Substitutions in a minibinder against ferrous iron transport protein A

The target was ferrous iron transport protein A from Eubacteriales, and the binder covered a largely greasy face of it. Along one edge ran a target strand, Thr61 to Leu65, with Gly60 just before it. To one side lay helical residues Met27, Arg30 and Leu34, and to the other Phe46 and Trp57. The binder, a minibinder of 93 residues, met this surface in two ways. Its first strand, around residues 75 to 80, paired backbone to backbone with the target strand, while its third helix, around residues 57 to 69, set side chains against Phe46 and the neighbouring loop.

Each round below made one substitution in the parent, meaning the best design so far. All structures and all effects on binding described here were computed by a prediction model; none was measured at the bench.

Target sequence: MERLVSLSGLKTGESAMITELLAQGAMYARLLDLGFTCGSRVCCLFSSALGNPRAYWVRGTVIALRHADAELVLCEAQPGEPEGEA

Starting binder, the first parent: SPPLELSEKQFKQFKKAASELVKKLIEIAKKNGNEEMLKEARELLKEVEKAENRDVRKKLAKLISIVGRFVPDMYPIMEISDDGVTIRLERLQ

In silico complex, binder last:
Amino acid sequence: MERLVSLSGLKTGESAMITELLAQGAMYARLLDLGFTCGSRVCCLFSSALGNPRAYWVRGTVIALRHADAELVLCEAQPGEPEGEA
Amino acid sequence: SPPLELSEKQFKQFKKAASELVKKLIEIAKKNGNEEMLKEARELLKEVEKAENRDVRKKLAKLISIVGRFVPDMYPIMEISDDGVTIRLERLQ
Repeated sequence: MERLVSLSGLKTGESAMITELLAQGAMYARLLDLGFTCGSRVCCLFSSALGNPRAYWVRGTVIALRHADAELVLCEAQPGEPEGEA
Repeated sequence: SPPLELSEKQFKQFKKAASELVKKLIEIAKKNGNEEMLKEARELLKEVEKAENRDVRKKLAKLISIVGRFVPDMYPIMEISDDGVTIRLERLQ
């Protein structure tokens, strides 16, 4: 049983594995080119001063995505994050 | 937490790339007559020129904030490799 979250739900310092891109058109193609592919790990690095946009790390690339854009990136929460804090 | 850590070589390239991008933001602000953006971009340029490696995250956050507030059609993208650091604005819409 898997926990699905959107990228916008990641807090600073959290990582997840990308499962699906709901973006369409040019956004979809560009995110794929930047490494937003199924199975890729993404990390939320930090927020701007206003909390939006946030910076995300994928494959050596940092991209700032607005909340609305990040909601189009579906991820699987890391198996240990809710339980693995030991 | 996942830090944004650059080698000294990458850091020098970050300063160059960030400075060049912020100078473009200054020119955009002048063209549009946006005094608030101009003030913030000029301040950021000074901060980038004085920045040390430990400051990269904070300066990038300020750069991202200026772009998000004043140039909302564009997305800042930074790519880091052994060969260098680039920072650019792209339209993703």

Round 1. The substitution was E79L, on the binder's first strand. Glu79 had packed against the target's Thr61. Effect on affinity, E79L: none expected. The parent was kept. Leu79 packed against the same threonine. The swap removed a negative charge, but Glu79 had made no salt bridge, which may be why losing the charge cost nothing.

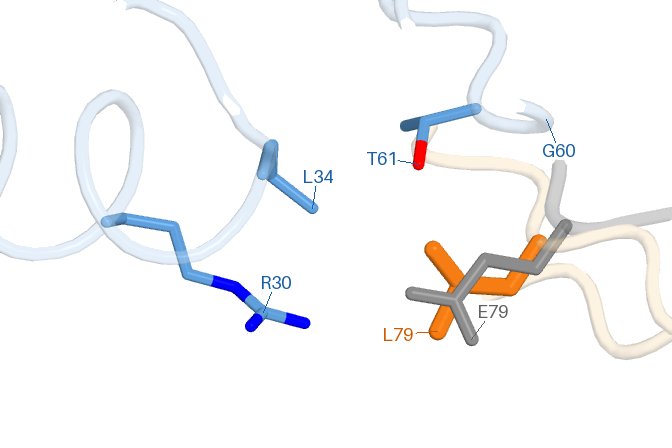
Close-up of E79L, with the old side chain in gray, the new one in orange and the target's Arg30, Leu34, Gly60 and Thr61 in blue. The close-ups each come from a single predicted structure, whose polar contacts are dashed; the text counts only contacts that most of the models share.

Round 2. The substitution was Q93N, at the binder's last residue, in a loop. Gln93 had come only marginally near the target's Ala26. Now, when it comes to Q93N, binding to the target was predicted to stay where it was, and the parent was unchanged. Asn93 had no lasting contact with the target. Asparagine is the shorter of two similar polar residues, and with so little contact to begin with, there was probably little to lose.

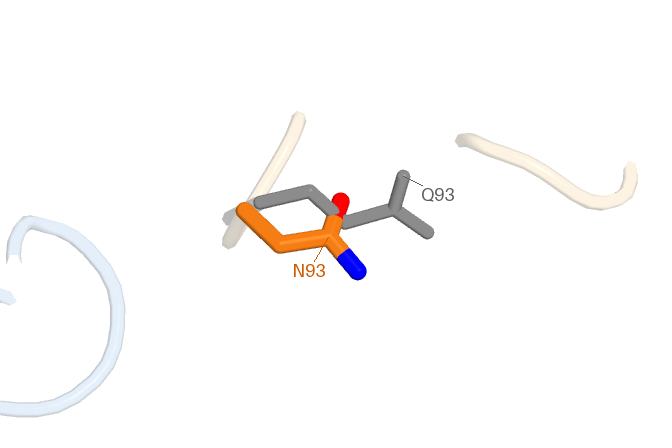
Close-up of Q93N at the end of the binder, where no target residue is close enough to be drawn.

Round 3. The substitution was I80L, on the first strand. Ile80 had packed against the target's Trp57, and its backbone had hydrogen-bonded with that of Gly60. On this prediction, I80L would make binding no different, so the parent stayed. Leu80 kept both contacts. Isoleucine and leucine are equally greasy and equal in size, so the tryptophan probably met much the same surface.

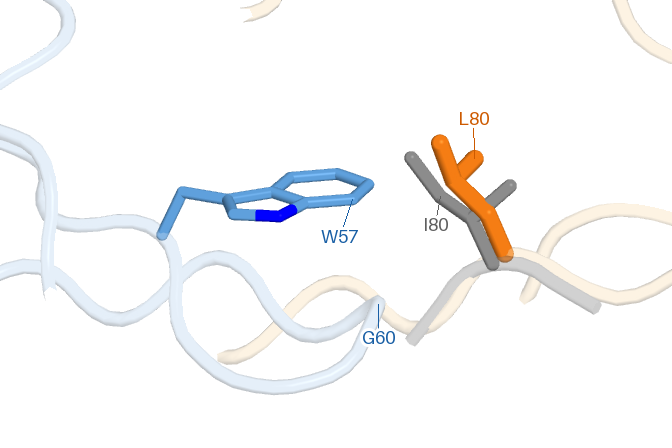
Close-up of I80L beside the target's Trp57 and Gly60.

Round 4. The substitution was M78N, in the middle of the first strand. Met78 had packed against the target's Val62 and paired with it backbone to backbone. In terms of binding the target, M78N presumably made the binder far inferior to the parent, which was retained. The model could not place the altered binder reliably, so no new contacts could be read. A likely reason is polarity: asparagine offers a short, polar side chain where the greasy valine had met a long, greasy one.

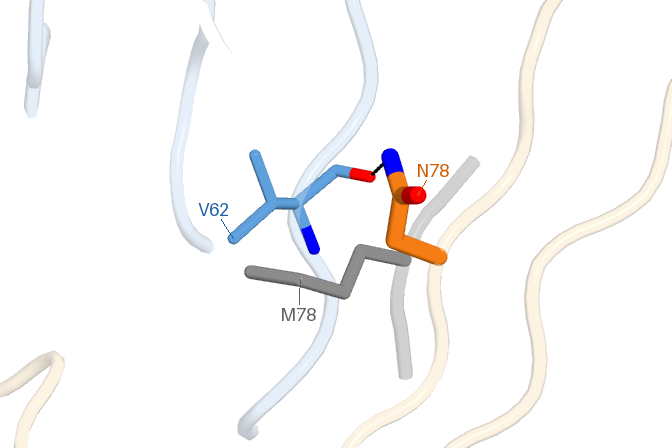
Close-up of M78N beside the target's Val62.

Round 5. The substitution was I80V, returning to the strand position that faced Trp57 and paired with Gly60 of the target. I80V, compared with the parent, was predicted to preserve affinity for the target, and the parent did not change. Val80 still packed against Trp57 and kept the backbone pairing with Gly60. Valine is slightly smaller than isoleucine but just as greasy in character, which seems to have been enough here.

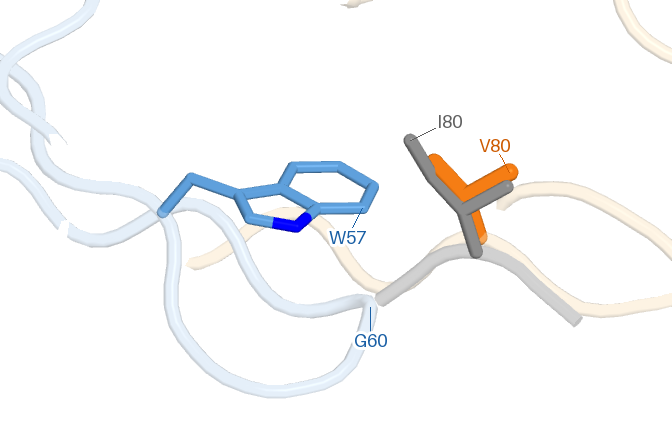
Close-up of I80V beside the target's Trp57 and Gly60.

Round 6. The substitution was P76V, on the first strand. Pro76 had packed against the target's Ala64 and shared a backbone-to-backbone hydrogen bond with it. As a variant of the parent, P76V was predicted to be a stronger binder of the target, and it became the new parent. Val76 kept the backbone hydrogen bond, but its side chain no longer packed noticeably against Ala64. The contacts therefore do not explain the gain.

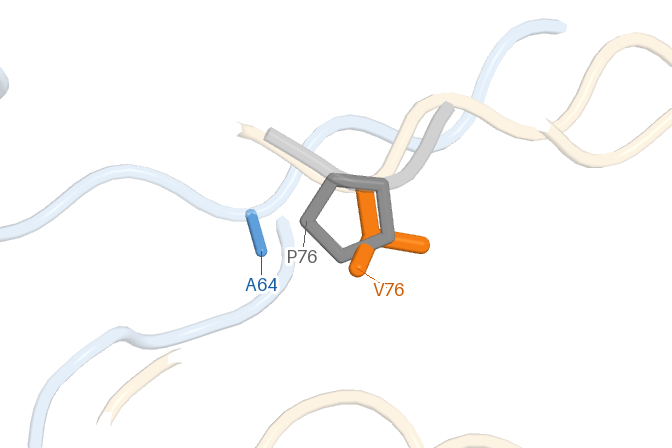
Close-up of P76V beside the target's Ala64.

Round 7. The substitution was S1Y, at the binder's first residue, in a loop. Ser1 had packed against the target's Gly13. Effect on affinity, S1Y: detrimental, by the model's estimate. The parent, carrying Val76, was kept. Tyr1 held no steady contact with the target. Tyrosine is far larger than serine, and its bulk may not have fitted the place where the small residue had rested against glycine.

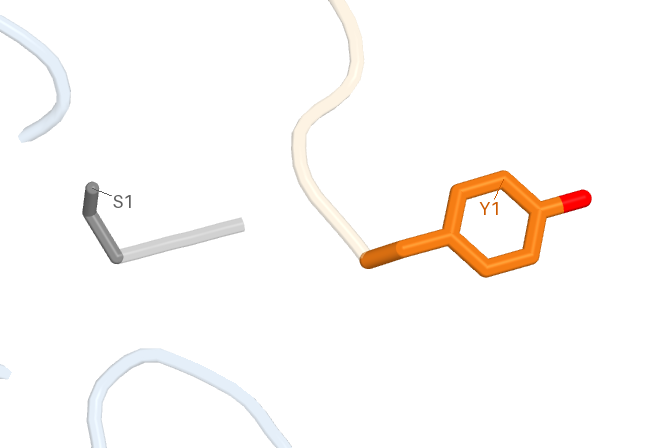
Close-up of S1Y, with the old binder laid onto the new pose and no target residue close enough to be drawn.

Round 8. The substitution was P3L, in the same leading loop. Pro3 had made no steady contact with the target. Now, when it comes to P3L, binding to the target was expected to stay where it was, and the parent remained in place. Leu3 came only just within reach of the target's Glu83, while the neighbouring Pro2 lost its packing against Cys43. A greasy side chain has little to offer a charged glutamate, which may be why the new approach added nothing.

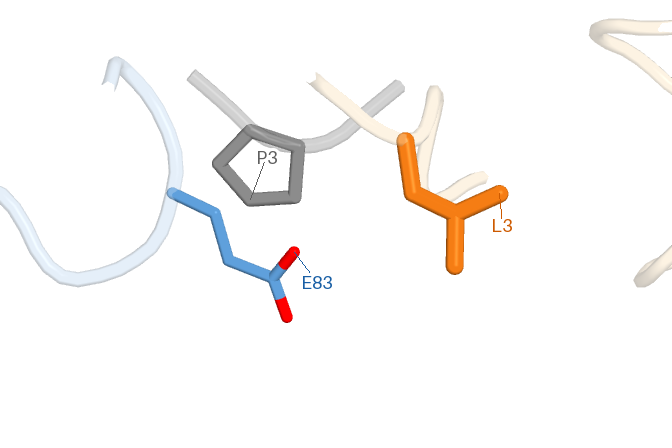
Close-up of P3L, with the old binder laid onto the new pose and the target's Glu83 drawn.

Round 9. The substitution was L60R, on the third helix. Leu60 had packed against the target's Phe46. On this prediction, L60R would make binding much weaker, and the parent was retained. Arg60 only grazed Phe46 and Val62. Nearby, Arg57 lost its packing against Phe46 and Ile64 its packing against Pro53, though Pro3 gained contact with Trp57. The probable reason is that a charged side chain replaced a greasy one against a greasy patch.

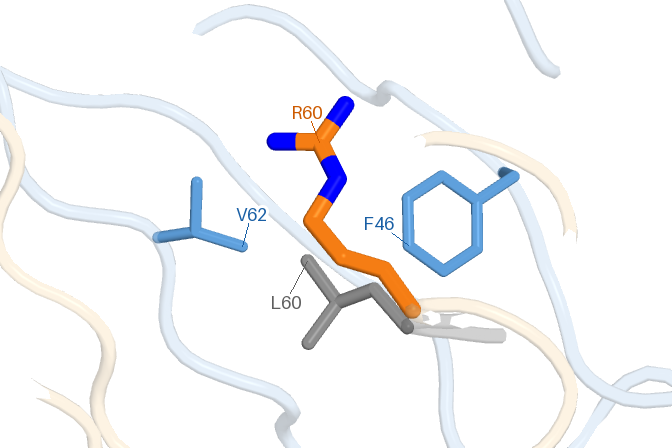
Close-up of L60R beside the target's Phe46 and Val62.

Round 10. The substitution was R57Q, one helical turn earlier. Arg57 had packed against the target's Phe46, and its side chain had hydrogen-bonded to the backbone of Leu45. In terms of binding the target, R57Q presumably made the binder on par with the parent, which was not replaced. Gln57 kept the packing against Phe46 but lost the hydrogen bond. The packing may matter more here than that bond or the positive charge.

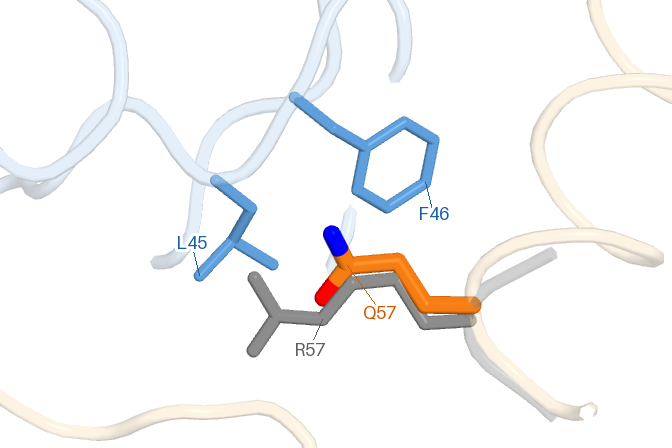
Close-up of R57Q beside the target's Leu45 and Phe46.

Round 11. The substitution was A61Q, also on the third helix. Ala61 had packed against the target's Phe46. A61Q, compared with the parent, was predicted to enhance affinity for the target, and it was carried forward alongside Val76. Gln61 still packed against Phe46, and its side chain added a hydrogen bond to the backbone of Ser47. Elsewhere, Ser65 gained a hydrogen bond to the backbone of Ala49 and Pro3 packed against Leu45, while Pro2 lost Cys43 and Ile64 lost Pro53. The likeliest reason is that glutamine, longer and polar, could add a hydrogen bond that alanine's side chain cannot make.

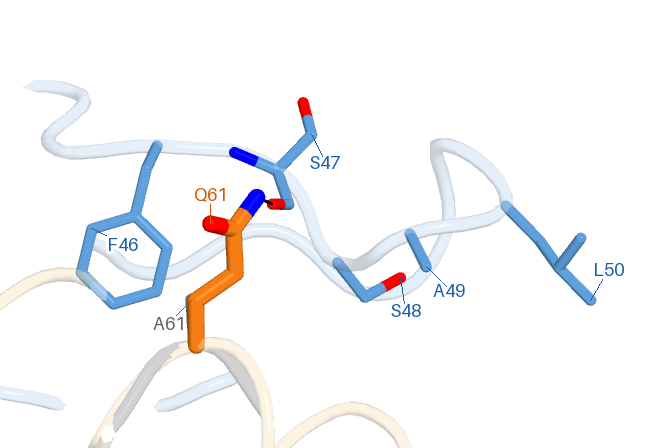
Close-up of A61Q beside the target's Phe46, Ser47, Ser48, Ala49 and Leu50.

Round 12. The substitution was V76A, at the strand position changed earlier. Val76 had paired backbone to backbone with the target's Ala64. As a variant of the parent, V76A was predicted to be a weaker binder of the target, so valine stayed. Ala76 kept the pairing. Elsewhere, the backbone of Val71 gained a hydrogen bond to Arg66, but Ser65 lost its bond to Ala49 and Arg69 its packing against Leu50. Alanine's smaller size may be to blame, directly or through those shifts.

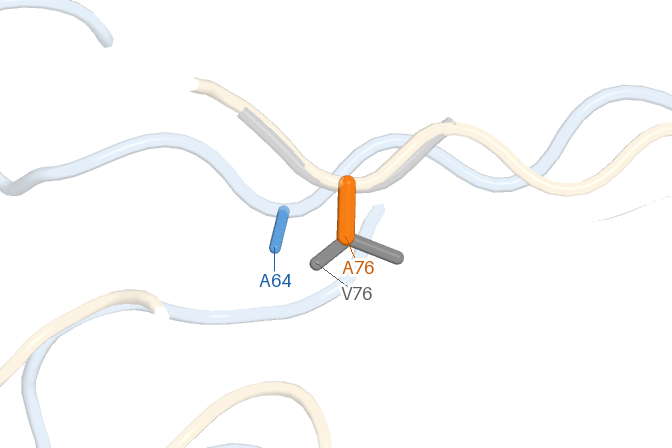
Close-up of V76A beside the target's Ala64.

Round 13. The substitution was V76T, at the same position, where the valine's listed contact was again the backbone pairing with the target's Ala64. Effect on affinity, V76T: none expected. The parent kept its valine. Thr76 preserved the pairing. Threonine is close to valine in size but more polar, so size may count for more than greasiness at this spot.

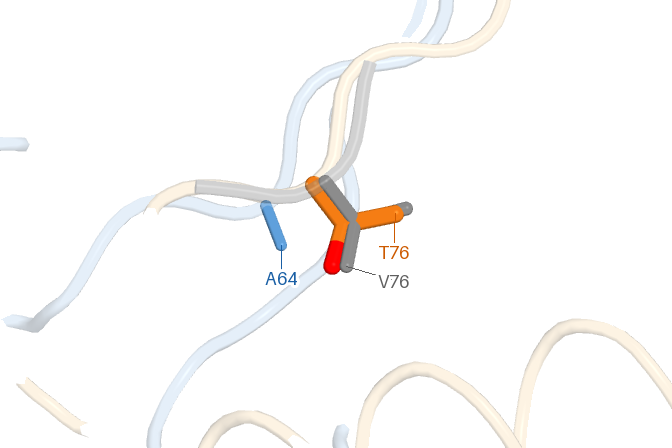
Close-up of V76T beside the target's Ala64.

Round 14. The substitution was L92F, in the loop near the binder's end. Leu92 had packed against the target's Met27 and Arg30. Now, when it comes to L92F, binding to the target was predicted to stay where it was, and the parent carried on. Phe92 held both contacts and also reached Ile63, while Pro3 lost its packing against Leu45. Both side chains are greasy, which probably explains why the larger ring was tolerated.

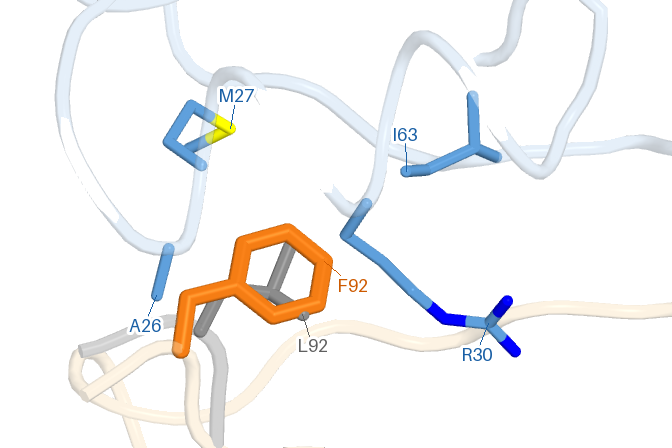
Close-up of L92F beside the target's Ala26, Met27, Arg30 and Ile63.

Round 15. The substitution was M78Y, at the centre of the first strand, where Met78 had packed against the target's Val62 and paired with its backbone. On this prediction, M78Y would make binding no different, and methionine was kept. Tyr78 retained both contacts. Around it, Pro3 packed against Val62, Val71 gained a backbone hydrogen bond to Arg66 and Glu79 one to Thr61, while Ser65 lost its bond to Ala49 and Ile80 its packing against Trp57. Tyrosine's large aromatic ring could plausibly cover the valine as methionine had.

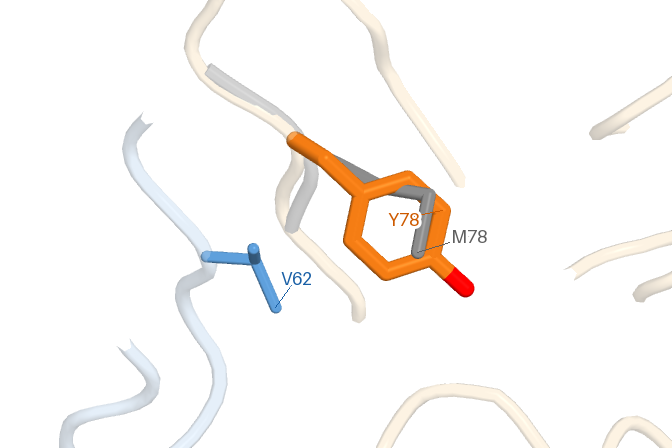
Close-up of M78Y beside the target's Val62.

Round 16. The substitution was I77F, on the first strand. Ile77 had packed against the target's Leu34 and Ile63. In terms of binding the target, I77F presumably made the binder far inferior to the parent, which stood. Phe77 kept both contacts and added Arg30, so the contact list does not account for the loss. The ring may have been too bulky for the space.

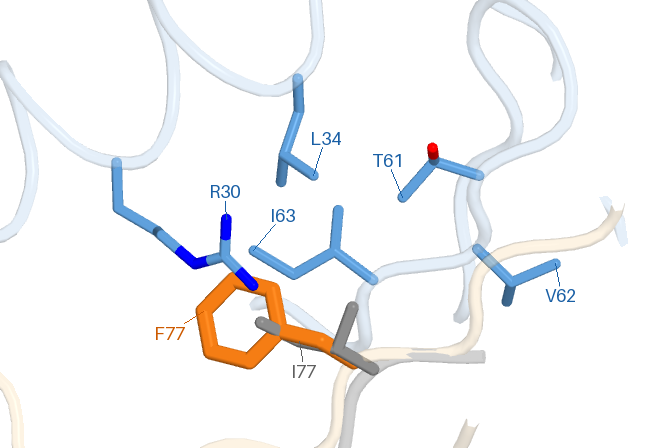
Close-up of I77F beside the target's Arg30, Leu34, Thr61, Val62 and Ile63.

Round 17. The substitution was Y75T, at the start of the first strand. Tyr75 had packed against the target's Met27, Leu65 and Asp69, and had hydrogen-bonded to Asp69. Y75T, compared with the parent, was predicted to enhance affinity for the target, and it became the new parent. Thr75 gave up all of those contacts and packed against Ile63 instead. The contacts do not explain the gain; a smaller side chain may simply have suited the spot better.

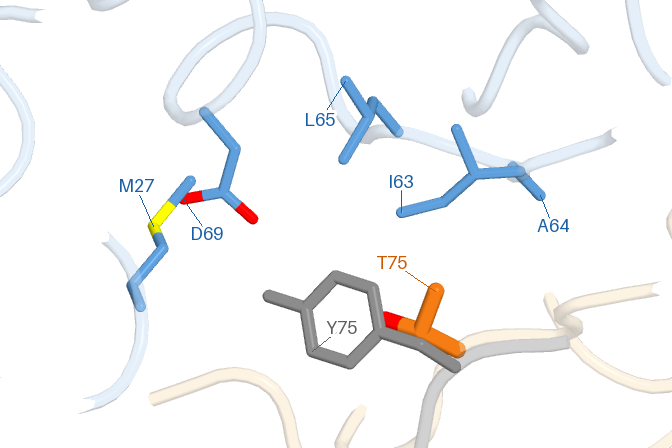
Close-up of Y75T beside the target's Met27, Ile63, Ala64, Leu65 and Asp69.

The last parent was the best design overall. It carried P76V, A61Q and Y75T, and was predicted to bind far better than the starting binder.

Final binder: SPPLELSEKQFKQFKKAASELVKKLIEIAKKNGNEEMLKEARELLKEVEKAENRDVRKKLQKLISIVGRFVPDMTVIMEISDDGVTIRLERLQ

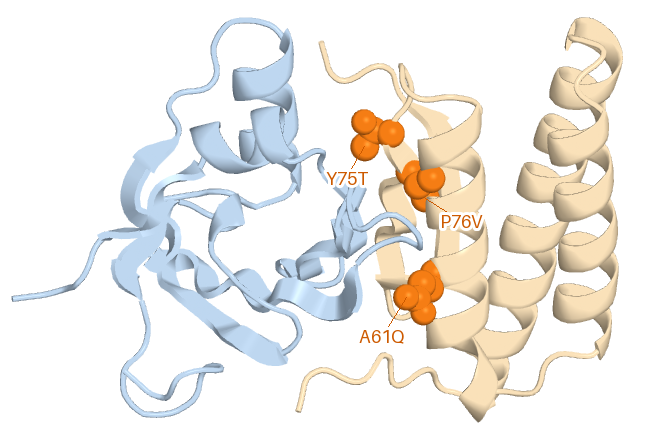
The whole final complex, with the target in pale blue, the binder in pale orange and the side chains that differ from the start shown as orange spheres.

What this target wants from a binder

The predictions favor a binder strand that pairs with the target's edge from Gly60 to Ala64. In the final model, binder residues 76, 78 and 80 made that backbone pairing. Position 78 wants a sizeable side chain to cover Val62: methionine and tyrosine served equally, while asparagine was predicted to be very costly. Position 80 wants a greasy one against Trp57, and isoleucine, leucine and valine were interchangeable. At position 77, isoleucine suited Leu34 and Ile63, and phenylalanine is best avoided. At position 76, valine or threonine was favored over alanine, and valine over proline. Threonine was preferred to tyrosine at position 75, for reasons the contacts leave open.

On the helix, Phe46 is the anchor. Position 60 should stay greasy, with no charge placed there. Position 61 favored glutamine, which can pack and hydrogen-bond at once. Position 57 accepted arginine or glutamine.

The edges were more forgiving. Positions 3, 79, 92 and 93 each tolerated the one change tried, though a bulky tyrosine at position 1 was predicted to hurt. Glu90 formed a salt bridge with the target's Arg30 in the final model; it was never varied, so keeping it is sensible but untested. The final model also left the binder's Arg88 near that same Arg30, an unfavorable pairing of like charges that was never varied either.